# Mutating a nanobody against an NAD-dependent protein deacylase

Target, an NAD-dependent protein deacylase: MNDHVADRLASTKFLLVITGAGISAESGIPTFRGNEGLWKNYRAEELATPQAFARDPETVWKWYDWRRGIIGKAEPNAGHLAIKELEDLFDNFLLITQNVDGLHGRTGIRNMVEIHGNLWRVRCTQEGTTSMLMDVPLRSVPPKCECGALLRPDVVWFGESIPTLALESAFRVIEQCDTLIVVGTSGVVYPVASFPQTVKNNGGFVIEVNVEPTPISSVADASLYGNSGDILPMLVKWLRQKRQET

Starting nanobody, numbered sequentially rather than by an antibody scheme: QVQLQESGGGLVQAGGSLRVSCAASGRTFPFKVMAWFRQAPGKEREFLAAMLYRLAPVYGDSVRGRFTISRDYAKNSVDLQLDGLRPEDTAVYYCAATDYFSKLLEPGYFDYWGQGTQVTVSS

A model of the two together, with the target as the first chain:
């Protein structure tokens, strides 16, 4: 047991957890970026933009239909379950996830911000209304709103703003939390990549959980290298043990 | 009309310091992101640093520890302190800004640009 990490977790009054693609990769979901994420020779950065959707909404939606097929077969893993357990262990808790796959929600976690949206939610491009679309495969491509307009995935594309409400929720917790656990993110997607240093500047304790060192490693007070499905349950065990000692 | 104006460039000897400033006019509230880039002859624009509203500043790898971004609320400006300058730092320094948090800090995600200020570092 790392006594310093366990002591800090046990004294934590407000826990923030941030997750990225690394936790979903352990459930068999590729990052959809780089060579692993190529679909018909497209990179995600070519398809996940408002320009790509405006130019060819059918191709963008076929790409999402393919992703929905993969995600629909996946299950939450021990890392996701451990984060739900952390929610139950702290009076003040928030999860901020960059992931759009909906796996965290399937654990029953309630205090969560999906800061990049959710690919199971759709938004009408004319009315702005949202709804859940769970069909796998999609019944029509592109799917359309009852008003006749195209639907789009309710996700944040490259070049788009993060919704104001999601940001304000995140800012409040960043300013108040005393421990941050950062899981499975490379620290290169903003504004979330700035959250660990911001928490540290406010006097918070930063724990990194990742398979390998990242830019976050230089900010973190502790880095625990390995799969999140191994490390996060271990952190829960350490916390429970430390609380029994007090 | 929203405009960005850089100032403070010039000629400096290697090992020296310089401060460049970016004044925003035509609005009264802050940008969500203000950034500094530079472009040396024959090269692409390189990200240097950014001020992110309510968040810690960000630095490019090549300038981390040598350059410091800061905000001057009295002047309504965002400054970049350039320390430990080397001849390789010779470039036009550009201020950029946007009204939203983009996932990437690349030139294509910034809506407003200044004209640039030349920084020349002699050996």
């Amino acid at each position: 047991m790392n006594d310093h990490v366990a002591d800090r977790l046990a004294s934590t009054k407000f826990l923030l957890v941030i997750t990225g693609a690394g936790i979903s990769a352990e459930s068999g979901i590729p990052t959809f970026r780089g060579n692993e994420g190529l679909w018909k020779n497209y990179r995600a950065e070519e398809l996940a933009t408002p320009q790509a959707f405006a130019r060819d909404p059918e191709t963008v939606w076929k790409w999402y239909d393919w992703r929905r097929g993969i995600i629909g077969k996946a299950e939450p893993n021990a890392g996701h379950l451990a984060i739900k357990e952390l929610e139950d262990l702290f009076d003040n808790f928030l999860l901020i996830t960059q992931n759009v796959d909906g796996l965290h929600g399937r654990t029953g976690i309630r205090n969560m911000v999906e800061i990049h949206g959710n690919l199971w939610r759709v938004r009408c491009t004319q009315e702005g209304t949202t709804s859940m679309l769970m069909d796998v495969p999609l019944r029509s491509v592109p799917p359309k709103c009852e008003c006749g307009a195209l639907l789009r995935p309710d996700v944040v594309w490259f070049g788009e703003s993060i919704p104001t409400l999601a940001l304000e929720s995140a800012f409040r917790v960043i300013e108040q939390c005393d421990t941050l656990i950062v899981v499975g993110t490379s620290g290169v997607v903003y504004p979330v990549a700035s959250f660990p240093q911001t928490v540290k500047n406010n006097g918070g304790f930063v724990i990194e959980v990742n398979v390998e060192p990242t830019p976050i490693s230089s900010v973190a007070d502790a880095s625990l290298y390995g799969n999140s499905g191994d490390i996060l349950p271990m952190l829960v065990k350490w916390l429970r043990q430390k609380r029994q000692e007090t | 009309q929203v405009q960005l104006q850089e100032s403070g460039g010039g000629l400096v000897q290697a090992g020296g310091s310089l401060r460049v400033s970016c004044a925003a006019s035509g609005r009264t509230f802050p940008f969500k992101v203000m950034a500094w880039f530079r472009q040396a002859p024959g090269k692409e624009r390189e990200f240097l640093a950014a001020m992110l509203y309510r968040l810690a500043p960000v630095y490019g790898d090549s300038v981390r520890g040598r350059f410091t971004i800061s905000r001057d609320y009295a002047k309504n400006s965002v400054d970049l302190q350039l320390d430990g300058l080397r001849p390789e730092d010779t470039a036009v320094y550009y201020c950029a800004a946007t009204d939203y948090f983009s996932k990437l800090l690349e030139p294509g995600y910034f809506d407003y640009w200044g004209q640039g200020t030349q920084v020349t570092v002699s050996s």

All structures and binding effects here are computational predictions, not experimental measurements.

## p.Phe101Gly

Q: What happens when Phe101 in the binder's CDR3 loses its side chain?

A: Predicted binding is greatly reduced. The ring lies against target Leu167, Phe171 and Pro191, a hydrophobic patch that glycine presumably leaves uncovered. The mutant has no reliable modelled placement.

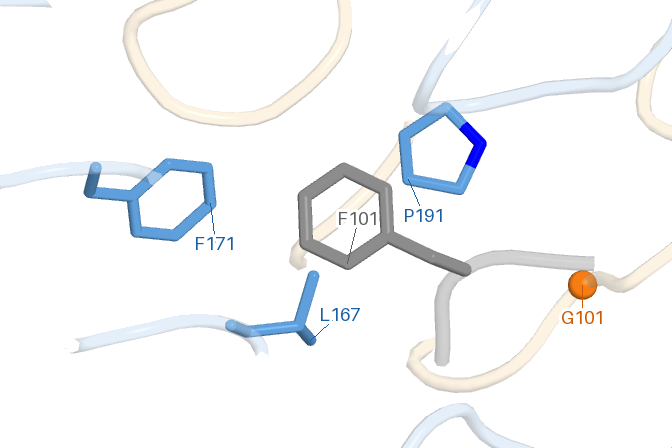
p.Phe101Gly laid onto the reference pose near target Leu167, Phe171 and Pro191, with the old side chain gray, the new residue orange and the target blue. These views use one predicted model apiece and draw its polar contacts as dashes; only those that persist from model to model count as bonds in the text.

## p.Leu52Tyr

Q: How does tyrosine fare in place of Leu52 in CDR2?

A: Computed binding goes down sharply. Leucine rests on target Pro191, whereas the tyrosine design cannot be positioned with confidence. The larger ring may not fit.

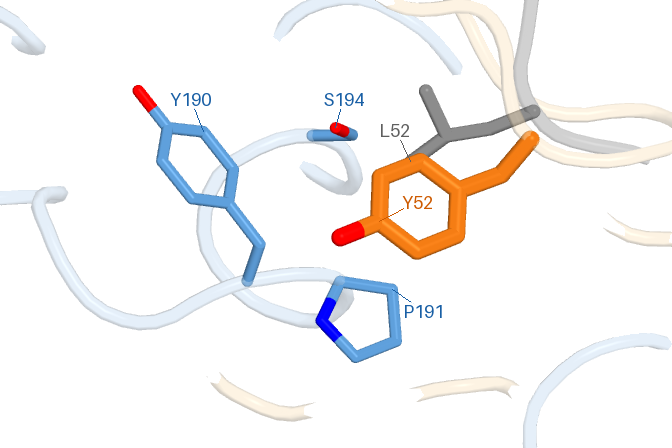
p.Leu52Tyr beside target Tyr190, Pro191 and Ser194.

## p.Arg54Phe

Q: What if CDR2's Arg54 becomes phenylalanine?

A: This is expected to reduce affinity greatly. Arginine forms salt bridges with target Glu168 and Glu175 and leans on Phe171. The mutant's pose is uncertain, but a neutral ring cannot replace those charge pairs, which probably explains the loss.

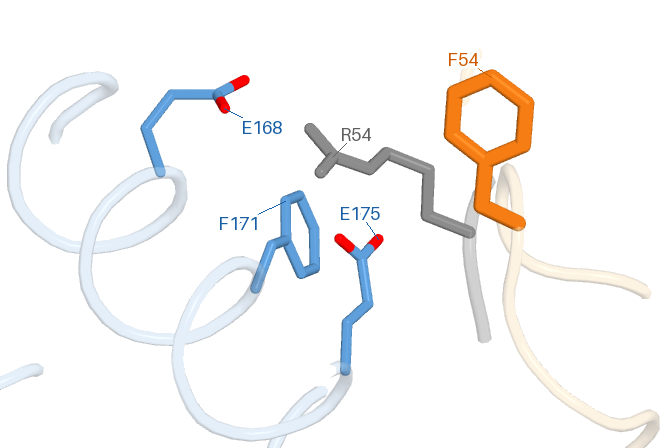
p.Arg54Phe laid onto the reference pose, with target Glu168, Phe171 and Glu175.

## p.Tyr109Arg

Q: What does a positive charge do at CDR3 position 109?

A: The design is far inferior by the score. Tyrosine contacts target Gly159, and no dependable pose emerges with arginine. A long cationic side chain may be poorly suited beside this loop.

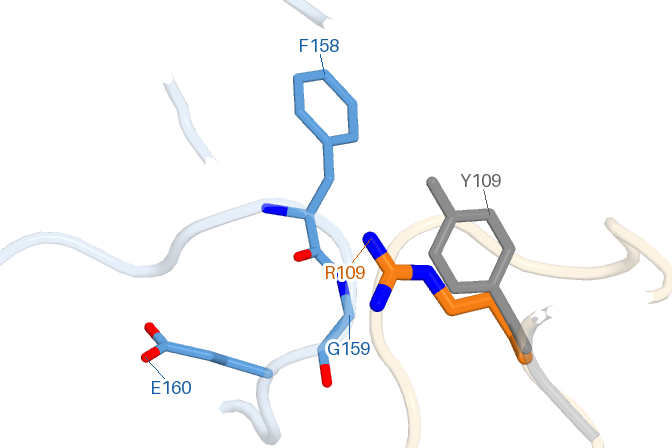
p.Tyr109Arg laid onto the reference pose, with target Phe158, Gly159 and Glu160.

## p.Tyr109Asp

Q: What does a negative charge do at the same position?

A: Predicted binding is improved, and this design becomes the reference. Aspartate only grazes target Gly159, and binder Leu55 loses contact with target Pro191. The contacts do not explain the gain.

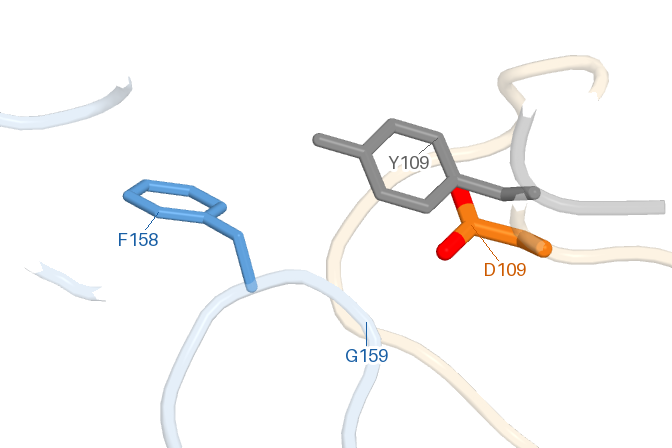
p.Tyr109Asp beside target Phe158 and Gly159.

## p.Leu104Phe

Q: How does an aromatic ring compare with Leu104 in CDR3?

A: Computed binding goes down. Leucine touches target Phe158, while phenylalanine also reaches Arg33 and Val189. However, binder Leu52 parts from target Pro191, and binder Lys103 from target Phe158. The extra bulk may win its contacts at the expense of others.

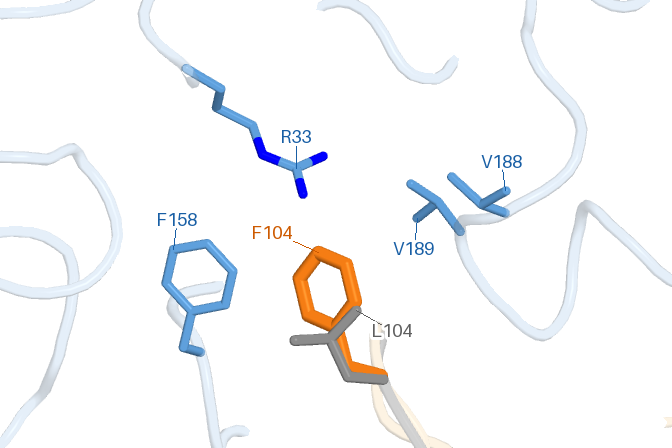
p.Leu104Phe among target Arg33, Phe158, Val188 and Val189.

## p.Leu104Met

Q: What about methionine at position 104?

A: Predicted binding is reduced. Both side chains meet target Phe158, so the contacts offer no explanation. One possibility is that flexible methionine costs more to hold still.

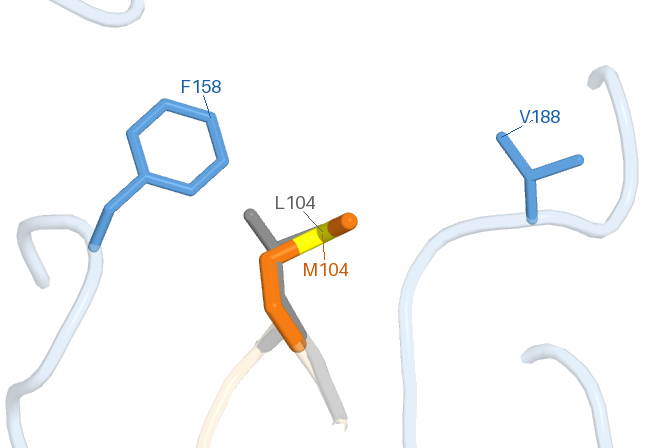
p.Leu104Met beside target Phe158 and Val188.

## p.Tyr100Arg

Q: What follows when arginine replaces Tyr100 in CDR3?

A: This is expected to enhance affinity greatly, and the mutation joins Asp109 in the reference. Arginine keeps tyrosine's contact with target Ser161 and adds a hydrogen bond to the Gly159 backbone, whose carbonyl is a natural acceptor for it.

Elsewhere, binder Tyr53 now meets target Phe171, while binder Phe101 gains a backbone hydrogen bond to target Ser161 and a contact with Ile162. The benefit probably reflects closer pairing with this target loop.

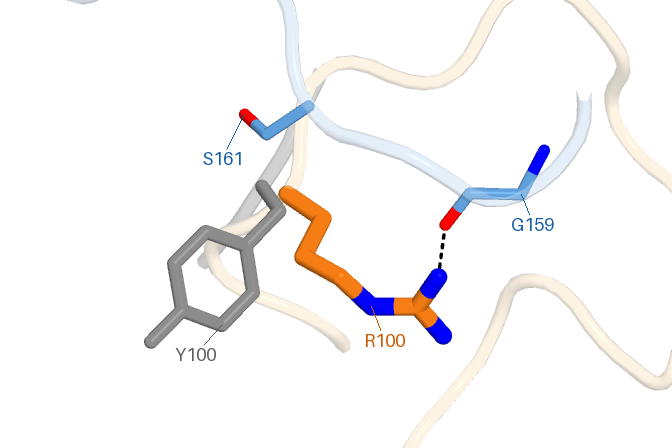
p.Tyr100Arg beside target Gly159 and Ser161.

## p.Leu104Gly

Q: What if binder Leu104 is cut back to glycine?

A: The design is inferior by the score. A backbone hydrogen bond with target Tyr190 replaces the Phe158 contact, and binder Lys103 reaches target Trp157, but binder Leu52, Tyr53 and Arg100 each lose a contact. With phenylalanine and methionine also falling short, leucine's particular shape seems to matter.

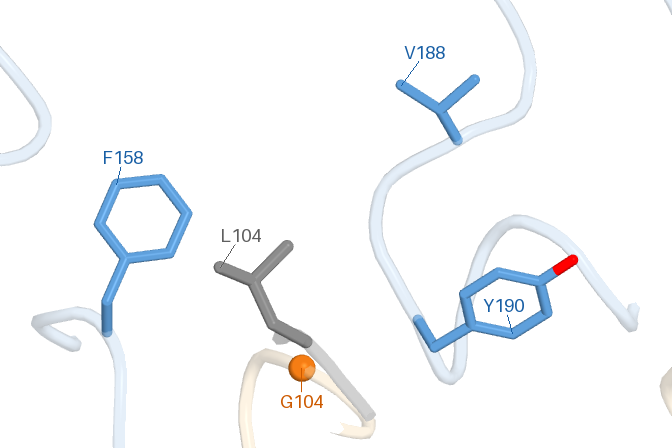
p.Leu104Gly near target Phe158, Val188 and Tyr190.

## p.Lys103Ile

Q: How does hydrophobic isoleucine serve in place of CDR3's Lys103?

A: Computed binding goes down steeply. Lysine lies against target His116, Val156, Phe158 and Val189, hydrogen-bonds to the Val156 backbone, and pairs its own backbone with that of Tyr190. Isoleucine yields no trustworthy pose, plausibly because it lacks both the reach and the amine.

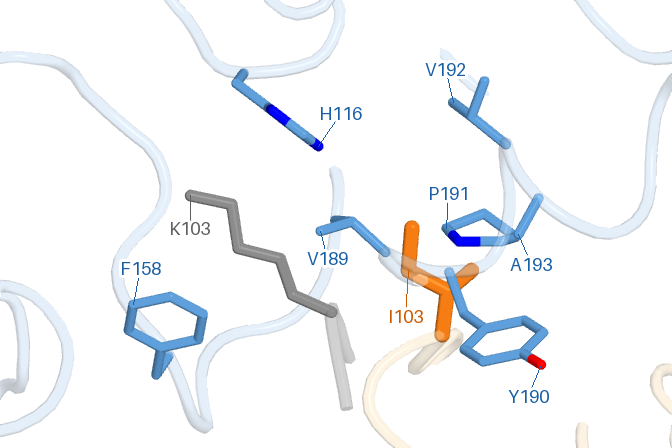
p.Lys103Ile laid onto the reference pose, with target residues including His116, Phe158, Val189 and Tyr190.

## p.Val58Ser

Q: What does serine do in place of Val58 in CDR2?

A: Predicted binding is essentially unchanged, so the reference keeps valine. Serine preserves the contact with target Tyr190 and adds a hydrogen bond to Ser194, while binder Tyr53 leaves target Phe171. These changes may offset each other.

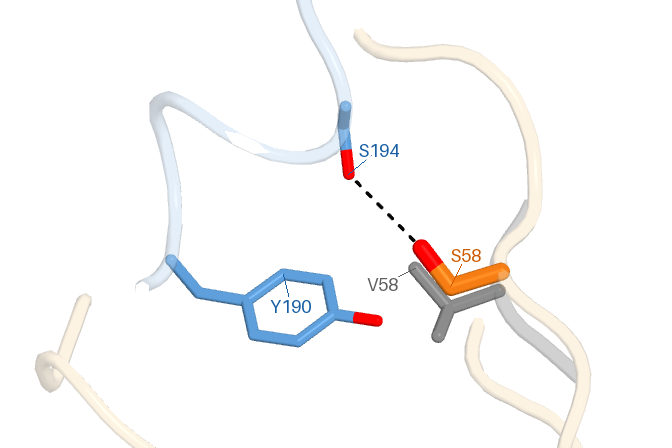
p.Val58Ser beside target Tyr190 and Ser194.

## p.Leu105Gly

Q: What comes of removing the side chain of CDR3's Leu105?

A: Predicted binding is greatly reduced. Leucine sits against target Tyr190, which glycine hardly reaches. Binder Val58 and Leu104 gain contacts, but Tyr53 loses target Phe171, and Arg100 and Phe101 lose interactions with target Ser161. Removing this support appears to unsettle the wider interface.

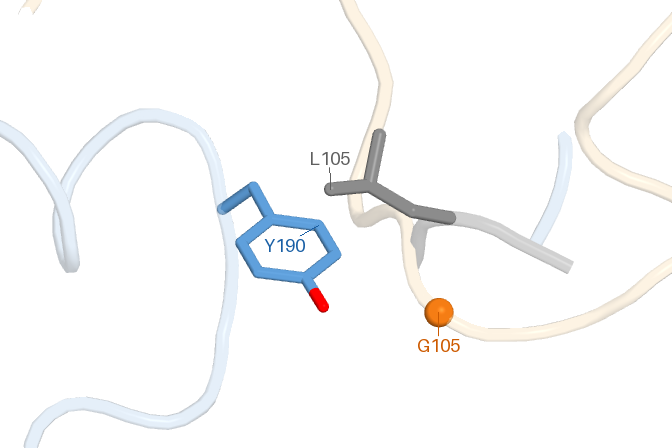
p.Leu105Gly beside target Tyr190.

## p.Arg54Val

Q: How does a small branched residue fare at binder position 54?

A: It is far inferior by the score, and its placement is uncertain. Like phenylalanine, valine cannot form arginine's salt bridges to target Glu168 and Glu175, strengthening the inference that charge matters here.

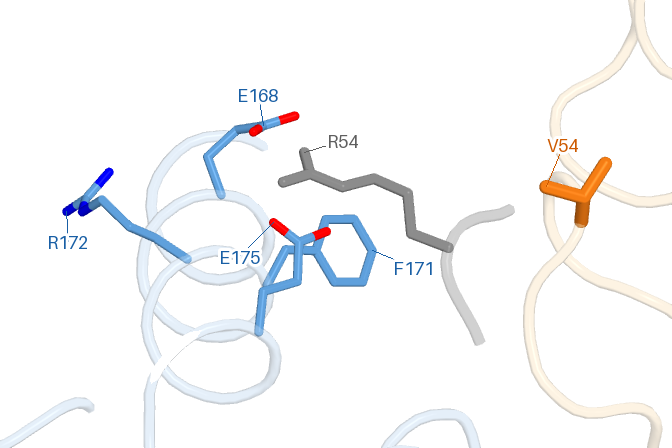
p.Arg54Val laid onto the reference pose, with target Glu168, Phe171, Arg172 and Glu175.

## p.Leu105Tyr

Q: What if binder Leu105 grows into tyrosine?

A: This is expected to reduce affinity sharply. Leucine fits against target Tyr190, but the tyrosine design settles into no convincing arrangement. Taken with the glycine result, this suggests a space suited to a medium-sized aliphatic side chain.

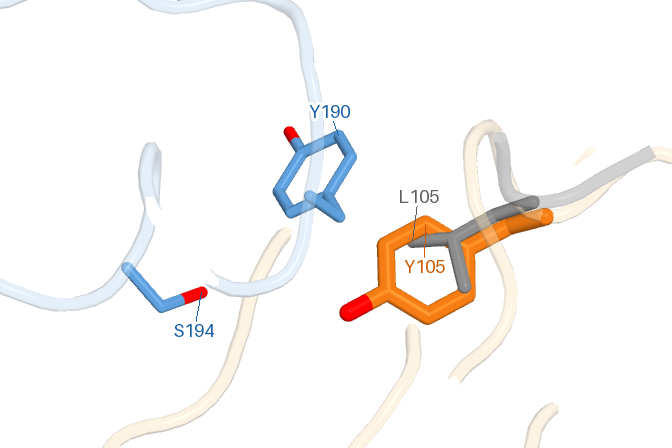
p.Leu105Tyr laid onto the reference pose, with target Tyr190 and Ser194.

## p.Val58Ala

Q: What does alanine do in place of binder Val58?

A: Computed binding goes up, making this the new reference. Alanine still touches target Tyr190, binder Leu52 switches from target Pro191 to Tyr190, and the backbone of binder Ala56 gains a hydrogen bond to target Ser194. Binder Arg100 and Phe101 give up interactions with target Ser161.

A smaller side chain may let CDR2 settle closer. Serine is also small, but the cost of burying its hydroxyl could cancel that benefit.

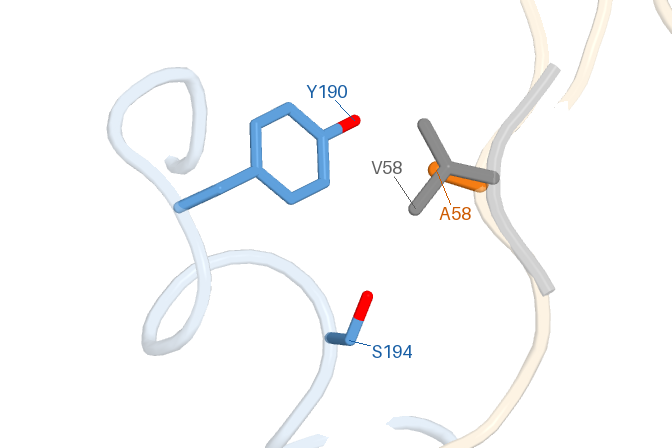
p.Val58Ala beside target Tyr190 and Ser194.

## p.Val58Ala + p.Tyr100Arg + p.Tyr109Asp

The best design overall carries these three mutations. It is far superior to the start by the score, and its interface is predicted with confidence.

Final sequence: QVQLQESGGGLVQAGGSLRVSCAASGRTFPFKVMAWFRQAPGKEREFLAAMLYRLAPAYGDSVRGRFTISRDYAKNSVDLQLDGLRPEDTAVYYCAATDRFSKLLEPGDFDYWGQGTQVTVSS

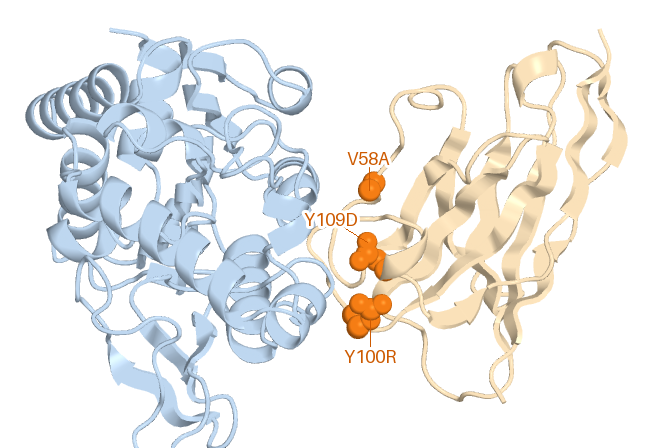
The final complex, with the target pale blue, the binder pale orange and the side chains of p.Val58Ala + p.Tyr100Arg + p.Tyr109Asp as orange spheres.

## What this target wants from a binder

Against the target's helices, the predictions favor a cationic Arg54 for target Glu168 and Glu175, and a large hydrophobic Phe101 for target Leu167, Phe171 and Pro191. Along its loops, they favor long hydrogen-bond donors, Arg100 and Lys103, which reach the backbones of target Gly159 and Val156.

Around target Phe158 and Tyr190, they prefer leucine at binder positions 52, 104 and 105, and a small nonpolar alanine at 58. Aspartate is preferred at binder position 109, for unclear reasons.

The predictions argue against neutralizing binder Arg54 or Lys103, putting aromatic rings at 52, 104 or 105, stripping 101, 104 or 105 to glycine, and placing methionine at 104 or arginine at 109.